# Substitutions in a nanobody designed against archaeal ribosomal protein uL29

The starting design was a 116-residue nanobody (VHH), modelled against the helices and N-terminal segment of the archaeal large ribosomal subunit protein uL29. No binding was measured: every structure and outcome described here was computed.

Target sequence: MAILRSDEIQGMDDSEMDERLTQLRKELMKINGVLASGGIPEDVGKAREIKRTIARIKTIKTQKTRGMGSKAQIKGKGEVSKKR

Starting design: QVQLQESGGGLVQPGGSLRLSCAASGDISSIWYMGWYRQSPGKQRELVATIFDSGTTYHVYSVKGRFTISRENAKNAWYLQMNSLKPEDTGVYYCHARRIGEADSWGQGTQVTVSS

The two are predicted to dock like this:
């Protein structure tokens, strides 16, 4: 189960999502270091939850870019899609 | 089960300060992630700040520099220090805890009102 819900991420702008990703990746690095030093099962669970959250943010970030790209696609609407 | 109890809410003037507290009891040994959320009238509940058991914190941009989340391990308590309060900070503030592999635990909420 992810740390952040999808609706919480949807409310972030790009820079906020990027900062959250940076912080989550730093936390994951700390946990991976603990696991390499003989961590416990709970540390594996922490890493899994952080990885899921990172993946969710990346997915939503891509969806927002695709949605914006779709809105900016005037090829089918404007009939000015002639390549150069 | 984890039980969460918020306190410290109230009415303050713009520019004032409040300190919210969240006390945890029950099976608290596996709490590894805490957050403060808020809900203003007519809006969805939004994240305010989070802290990992490692000490790594995050504050949303609208509160960064004004609010500080912290943890007092000896008391199993978490805090949200709120400075330079603005009317837009008004809302019900909720404490949120996660245990690994468990459902989220939420407090009942404490009202914060920033008004002259």
């Amino acid at each position: 189960m992810a740390i952040l819900r999808s609706d919480e991420i949807q409310g972030m702008d790009d820079s906020e999502m990027d900062e959250r990703l940076t912080q989550l990746r730093k936390e994951l690095m700390k946990i991976n270091g603990v696991l390499a030093s003989g961590g416990i099962p709970e540390d594996v669970g922490k890493a899994r939850e952080i990885k899921r959250t990172i993946a969710r943010i990346k997915t939503i970030k891509t969806q927002k870019t695709r949605g914006m790209g779709s809105k900016a696609q005037i090829k089918g609407k404007g009939e000015v899609s002639k390549k150069r | 089960q984890v039980q969460l109890q918020e306190s410290g809410g109230g009415l303050v003037q713009p520019g004032g300060s409040l300190r919210l507290s969240c006390a945890a009891s029950g099976d608290i040994s596996s709490i590894w992630y805490m957050g403060w959320y808020r809900q203003s009238p007519g809006k969805q509940r939004e994240l305010v700040a989070t802290i990992f058991d490692s000490g790594t914190t995050y504050h949303v941009y609208s509160v960064k520099g004004r609010f500080t989340i912290s943890r007092e391990n000896a008391k199993n308590a978490w805090y949200l220090q709120m400075n330079s309060l603005k009317p837009e900070d008004t809302g019900v503030y909720y404490c949120h805890a996660r245990r690994i592999g468990e459902a989220d635990s939420w407090g009942q909420g404490t009202q914060v009102t920033v008004s002259s």

Residues are numbered sequentially along each chain, not by an antibody scheme. In CDR1, W32 lay against target I3, K46, E49 and I50. In CDR2, F52 covered target I3, L24 and E27, S54 and T56 hydrogen-bonded to target E27, and Y58 rested on target E19, R20 and Q23. In CDR3, I100 met target E42 and K46. Salt bridges joined binder D53, K64 and R98 to target K46, E19 and E49, respectively.

Each variant was built from and compared with the working design, meaning the best design up to that point.

## S30→N, R98→G, I100→P and G101→Y

R98 had bonded to target E49 and the M1 backbone, and I100 had packed against target E42 and K46. S30 and G101 had only grazed the target. The four substitutions left the predicted stability of the complex about unchanged, and were not kept. The binder adopted a different pose, in which N30 and G98 made no lasting contact while P100 and Y101 brushed target K51 and A55. The new arrangement may have offset the lost interactions.

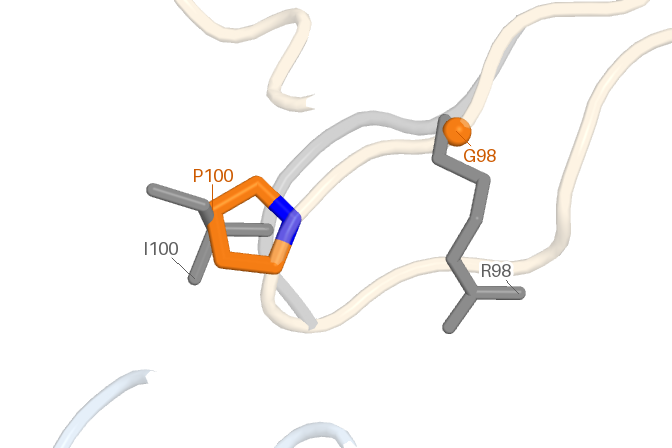
I100→P and R98→G, with the old binder laid onto the new pose; old side chains are gray, new ones orange and target residues blue, though none is close enough to appear here. Here and below, any dashes link polar atoms that lie close in one sampled model; the text follows the consensus of the predictions, so the two can differ.

## Y33→I, I100→Y and E102→R

Y33 had touched target I3 and hydrogen-bonded to R20, I100 had met target E42 and K46, and E102 had no steady partner. Relative to the working design, these substitutions raised predicted affinity, and all were carried forward. I33 kept the I3 contact, Y100 added target G45, and R102 grazed target M1. Binder R98 gained a hydrogen bond to the target A2 backbone, while Y58 lost one to target E16. Glycine leaves a flat patch on a helix that may suit an aromatic ring, although no substitution was isolated here.

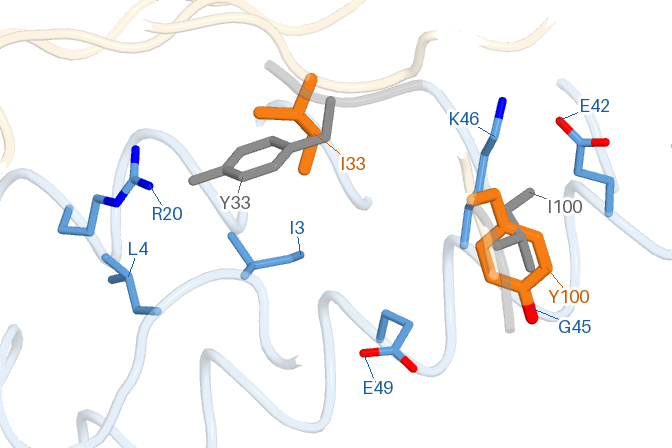
I100→Y and Y33→I near target I3, R20, E42, G45 and K46.

## R98→L

R98 had hydrogen-bonded to the backbone of target M1 and A2. With leucine, the modelled grip on the target tightened, and this variant became the working design. L98 packed against target M1 and I3. Burying these nonpolar side chains was probably worth more than hydrogen bonds to a chain end, where water competes and flexibility is high.

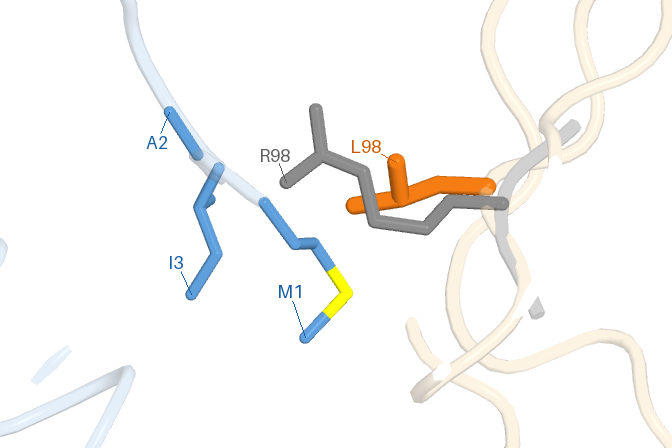
R98→L beside target M1, A2 and I3.

## F52→Y, S54→Y, L98→V and Y100→F

F52 had covered target L24 and E27, and S54 had bonded to target E27 and K30. L98 and Y100 had shared target M1. With these substitutions, the binder was expected to bind far less avidly, and the variant was discarded. It could not be placed reliably. Crowding at position 54 or shorter reach at 98 could have contributed.

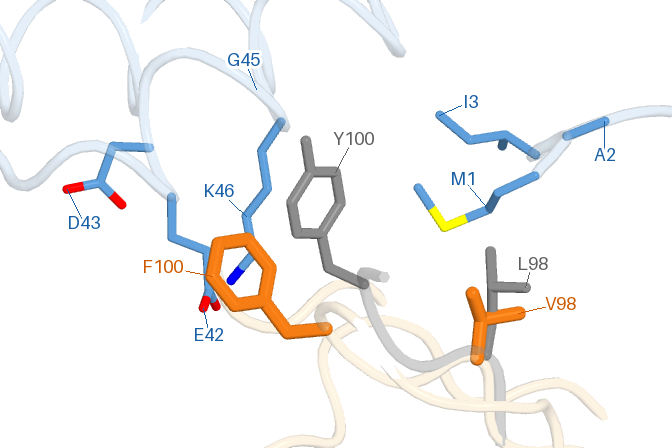
Y100→F and L98→V, laid onto the earlier pose, near target M1, I3, E42 and K46.

## S54→L, Y58→I, Y100→G and G101→R

S54 had bonded to target E27 and K30, Y58 had rested on target R20 and Q23, and Y100 had spanned target M1, E42, G45 and K46. G101 had skimmed M1. The set greatly destabilized the modelled complex and was dropped. No dependable pose emerged, plausibly because two packing rings and a hydrogen-bonding serine disappeared together.

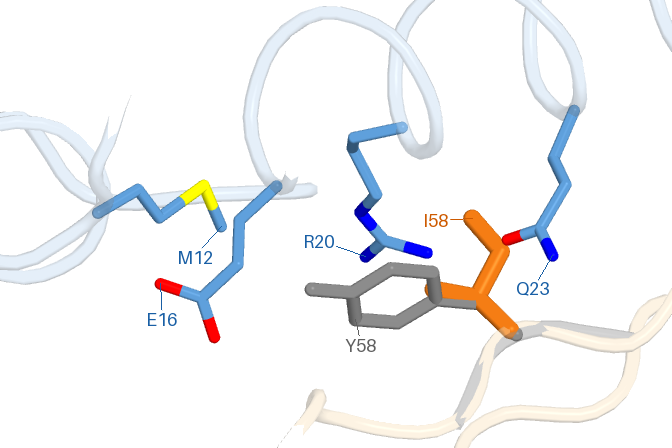
Y58→I, laid onto the earlier pose, near target E16, R20 and Q23.

## D53→S, T56→R, Y100→F and G101→H

D53 had paired with target K46, despite lying near the like-charged E27, and T56 had bonded to target E27 and K30. Y100 and, faintly, G101 had touched target M1. Predicted affinity fell far below that of the working design, which was retained. The pose was unresolved, but losing the salt bridge and placing arginine near target K30 may both have been costly.

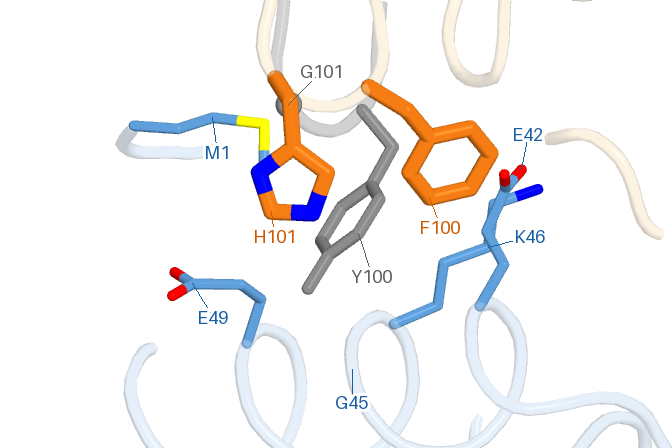
Y100→F and G101→H, laid onto the earlier pose, near target M1, E42 and K46.

## Y58→L

Y58 had lain against target R20 and Q23. The predicted grip loosened, and the substitution was not adopted. L58 touched the same residues, but binder T50 lost its hydrogen bond to target R20. In this setting, the broad ring may have positioned the arginine better than leucine did.

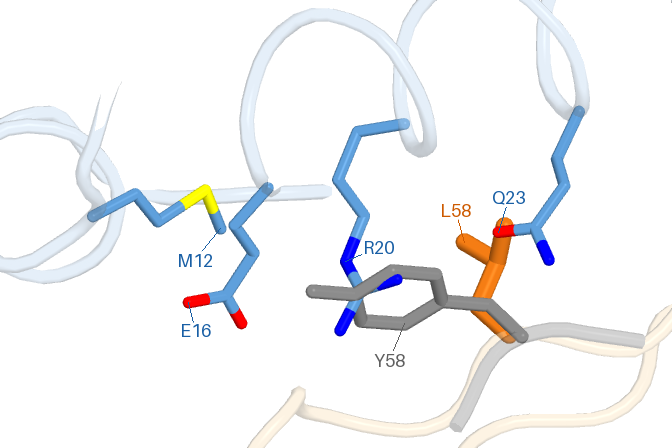
Y58→L near target M12, E16, R20 and Q23.

## Y58→E

The same tyrosine, packed against target R20 and Q23, was replaced by glutamate. The binder was predicted to bind far less avidly, so Y58 stayed. No trustworthy placement was found. Although glutamate could in principle pair with R20, it offers little packing surface and may have been repelled by target E16 and E19.

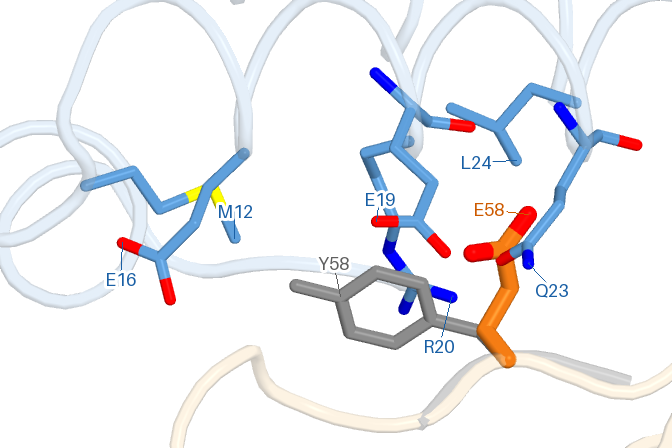
Y58→E, laid onto the earlier pose, near target E16, E19, R20 and Q23.

## Y100→R

Y100 had covered target M1, E42, G45 and K46. Arginine strongly destabilized the predicted complex and was rejected. The binder took another pose, leaving R100 close to the like-charged target R20. The original site apparently favored ring packing over a positive charge, despite the presence of target E42.

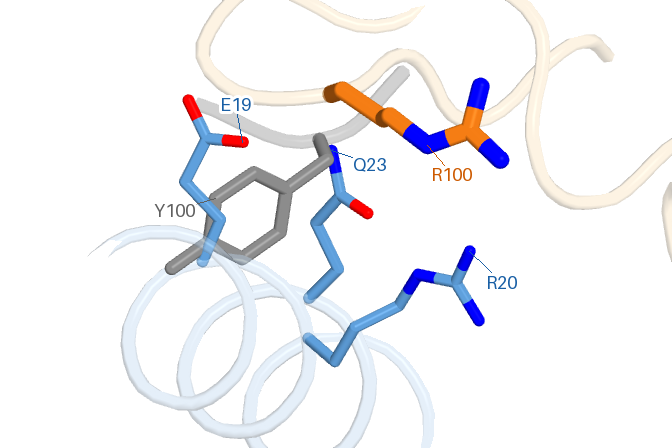
Y100→R, with the old binder laid onto the new pose, near target E19, R20 and Q23.

## Y100→I

This substitution restored the starting residue in place of the ring that lay across target G45 and its neighbors. Against the working design, it lowered computed affinity sharply and was not kept. The binding geometry was uncertain. Hydrophobicity alone seemed insufficient, perhaps because a branched side chain lacks the reach and flat face of tyrosine.

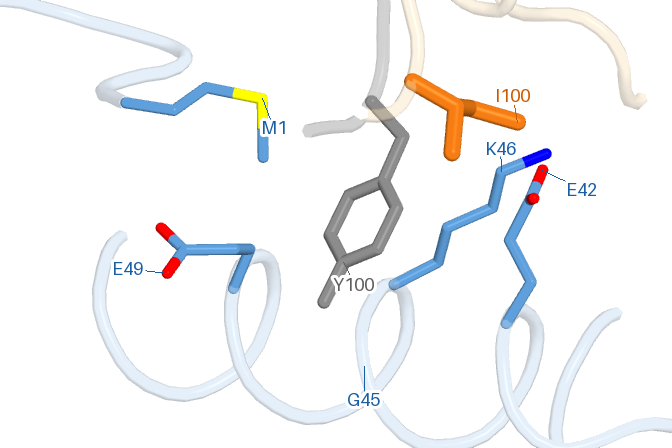
Y100→I, laid onto the earlier pose, near target M1, E42, G45 and K46.

## W32→F, R99→K and Y100→S

W32 had contacted target M1, I3, K46, E49 and I50, Y100 had covered the adjoining patch, and R99 had grazed M1. The modelled grip loosened greatly, and the variant was set aside. In a shifted pose, F32 retained only target I3, while K99 and S100 had no steady partners. Shrinking both large aromatic residues probably removed much of the buried surface.

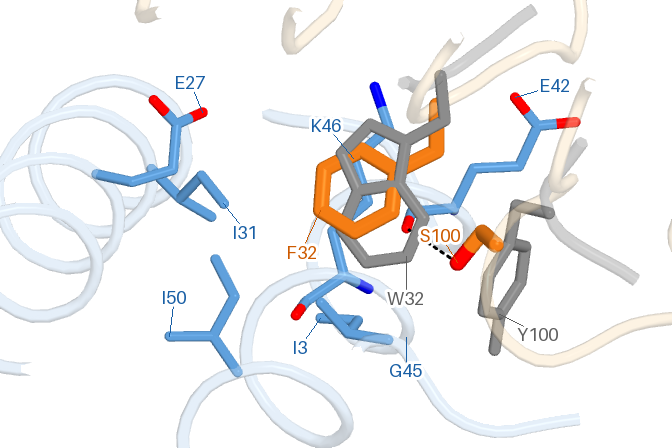
W32→F and Y100→S near target I3, E42, G45, K46 and I50.

## W32→S

W32 had bridged the target's N-terminal M1 and I3 and its helical K46, E49 and I50. With serine, the binder was expected to bind much less avidly, and tryptophan was retained. No pose could be assigned with confidence. This single change suggested that the indole was an anchor, filling a space that a small polar residue could not.

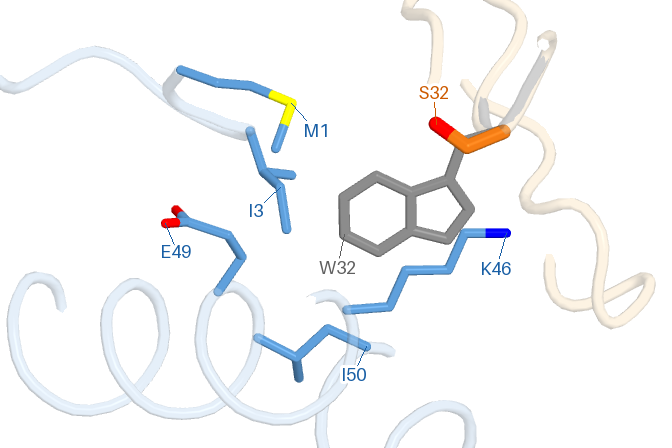
W32→S, laid onto the earlier pose, near target M1, I3, K46, E49 and I50.

## W32→T, D53→P and G101→M

W32 and D53 had both engaged target K46, through packing and a salt bridge respectively, while G101 had brushed target M1. The substitutions severely destabilized the computed complex and were dropped. The model gave no reliable contacts. Loss of the indole was a likely cause, and proline may also have strained CDR2.

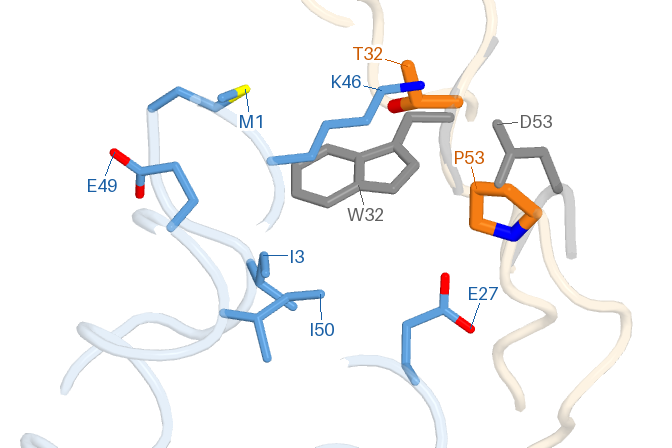
W32→T and D53→P, laid onto the earlier pose, near target I3, E27, K46 and I50.

## T50→S, S54→T and Y58→P

T50 had hydrogen-bonded to target R20, S54 had bonded to target E27 and K30, and Y58 had packed against target R20 and Q23. Predicted affinity dropped far below baseline, leaving the working design unchanged. The variant had no well-defined pose. The first two changes preserved hydroxyl groups, so proline, which can disrupt a β-strand, was the likeliest cause.

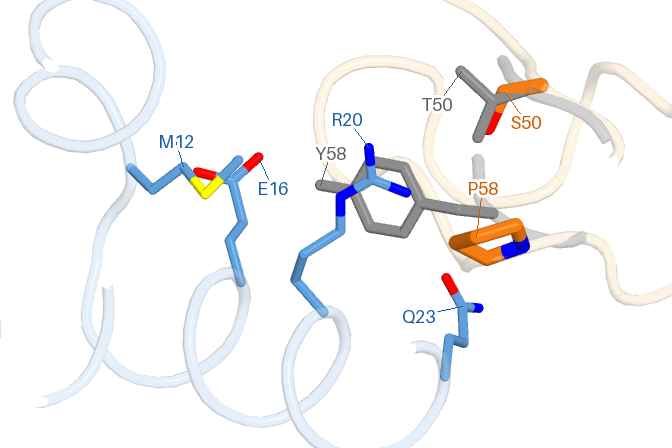
Y58→P and T50→S, laid onto the earlier pose, near target E16, R20 and Q23.

## G55→Y, T56→L, Y58→P and Y100→F

G55 had skimmed target K30, T56 had bonded to target E27 and K30, and the tyrosines had covered the patches around target R20 and G45. The predicted grip became far looser, and the set was discarded. Its placement was unreliable. Leucine cannot make threonine's side-chain hydrogen bonds, and removing glycine while adding proline may have distorted CDR2.

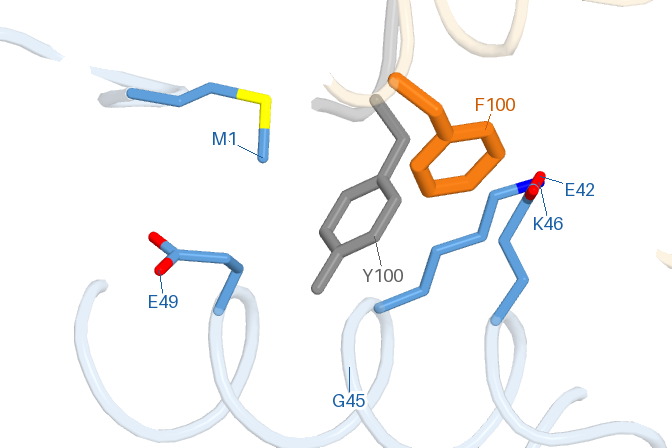
Y100→F, laid onto the earlier pose, near target M1, E42, G45 and K46.

## D53→I, S54→N, G55→R and Y58→G

D53 had paired with target K46, S54 had bonded to target E27 and K30, G55 had grazed K30, and Y58 had covered target R20 and Q23. The altered binder was predicted to bind far less avidly and was not carried forward. No credible pose remained, possibly because CDR2 lost its salt bridge and a packing ring at once.

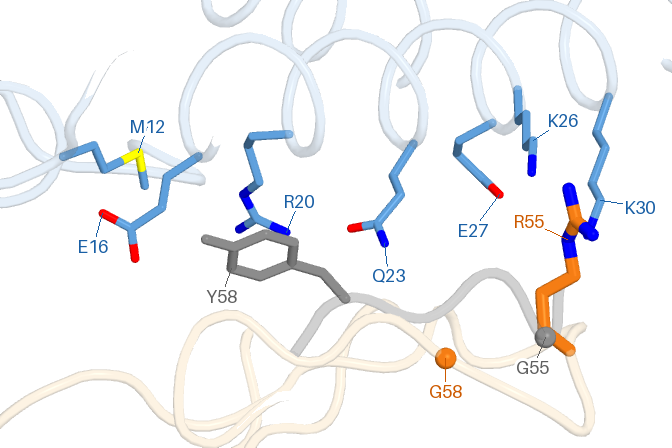
Y58→G and G55→R, laid onto the earlier pose, near target R20, Q23, E27 and K30.

## I31→F, W32→F, F52→W and R102→Y

Binder I31 and R102 had no lasting contacts, whereas W32 had occupied the patch around target I3 and I50, and F52 had rested on target L24 and E27. The combination greatly destabilized the predicted complex and was rejected. Its contacts could not be established. Positions 32 and 52 both stayed aromatic, so ring size may have mattered at one or both.

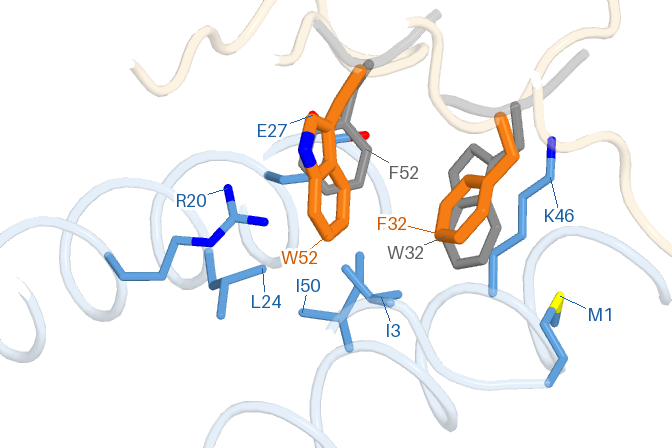
W32→F and F52→W, laid onto the earlier pose, near target I3, L24, E27 and I50.

## I31→L, I51→S, T57→A and Y58→L

Binder I31 and I51 had made no steady contact, T57 had formed a backbone hydrogen bond with target Q23, and Y58 had lain on target R20 and Q23. With the working design as baseline, the set raised predicted affinity, and all four substitutions were adopted.

L58 packed against target E19 as well as R20 and Q23. S51 and A57 lightly touched Q23, and L31 remained without a partner. Binder T56 gained a backbone hydrogen bond to Q23, while T50 lost its bond to R20. Because Y58→L alone had been unfavorable, the gain evidently depended on the accompanying changes, which may have let CDR2 settle differently against the helix.

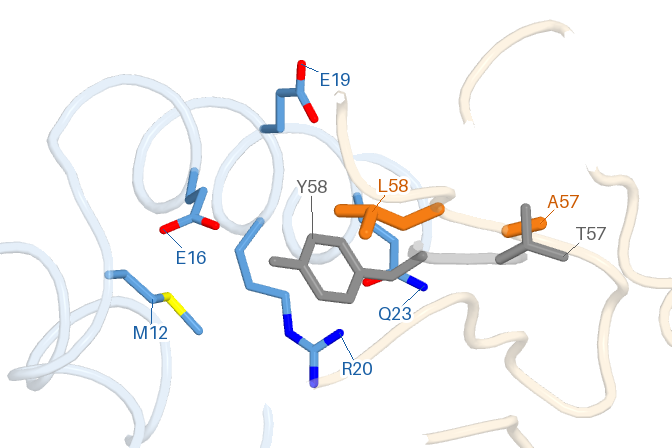
Y58→L and T57→A near target E16, E19, R20 and Q23.

## T50→Y, S54→T, L98→H and Y100→R

T50 had grazed target R20 and Q23, S54 had bonded to target E27, L98 had touched target M1, and Y100 had spanned target M1, E42, G45 and K46. The modelled grip loosened greatly, and the variant was not kept.

Y50 brushed target I3, T54 bonded to target E27 and K30, and H98 kept M1 while hydrogen-bonding to target E49. R100 retained only G45 and K46, and binder F52 and T56 each lost an interaction with target Q23. The added hydrogen bonds apparently did not compensate, consistent with the earlier result for Y100→R alone.

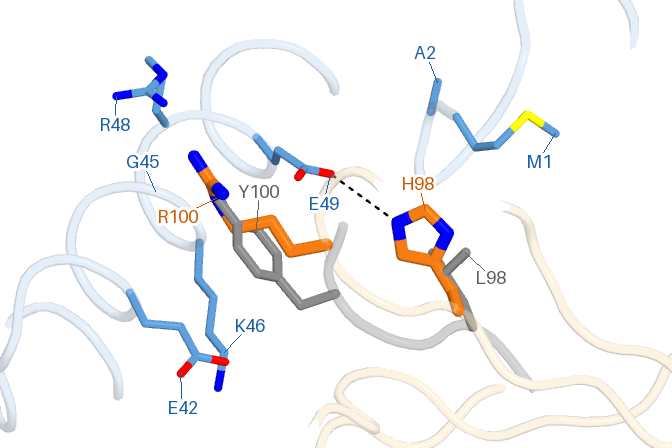
Y100→R and L98→H near target M1, G45, K46 and E49.

## The resulting design and the target's preferences

The best design carried I31→L, Y33→I, I51→S, T57→A, Y58→L, R98→L, I100→Y and E102→R. It was predicted to bind far better than the starting design, with moderate confidence in the modelled interface.

Final design: QVQLQESGGGLVQPGGSLRLSCAASGDISSLWIMGWYRQSPGKQRELVATSFDSGTALHVYSVKGRFTISRENAKNAWYLQMNSLKPEDTGVYYCHALRYGRADSWGQGTQVTVSS

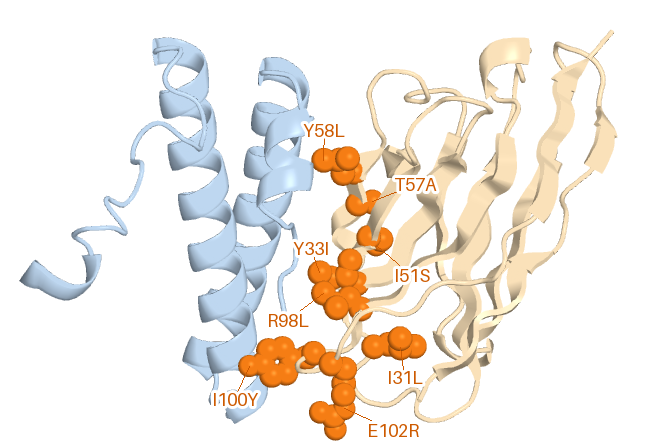
The whole final complex, with the target pale blue, the binder pale orange and side chains that differ from the start as orange spheres.

The predictions favored large aromatic side chains where the target's N-terminus met the helix bearing E42 to I50. Tryptophan at binder position 32 and tyrosine at 100 had the clearest support, since single replacements at either were very costly. Beside them, leucine at 98 suited target M1 better than arginine did, and I33 covered target I3. Phenylalanine at 100 appeared only in unfavorable combinations, so the role of the tyrosine hydroxyl remained open.

Along the target helix from E19 to K30, the favored design combined packing by F52 and L58 with small hydroxyl side chains, S54 and T56, that bonded to target E27. Leucine at 58 was favored only together with the changes at 31, 51 and 57. Binder D53 and K64 kept their salt bridges to target K46 and E19, although neither was tested alone.

The predictions argued against shrinking binder positions 32 or 100, and against placing glutamate at 58 or arginine at 100 merely because an opposite charge lay nearby. Less directly, they also disfavored proline in CDR2. Despite its many charged residues, this target appeared to reward close-fitting aromatic and aliphatic packing, bordered by a few well-placed polar contacts.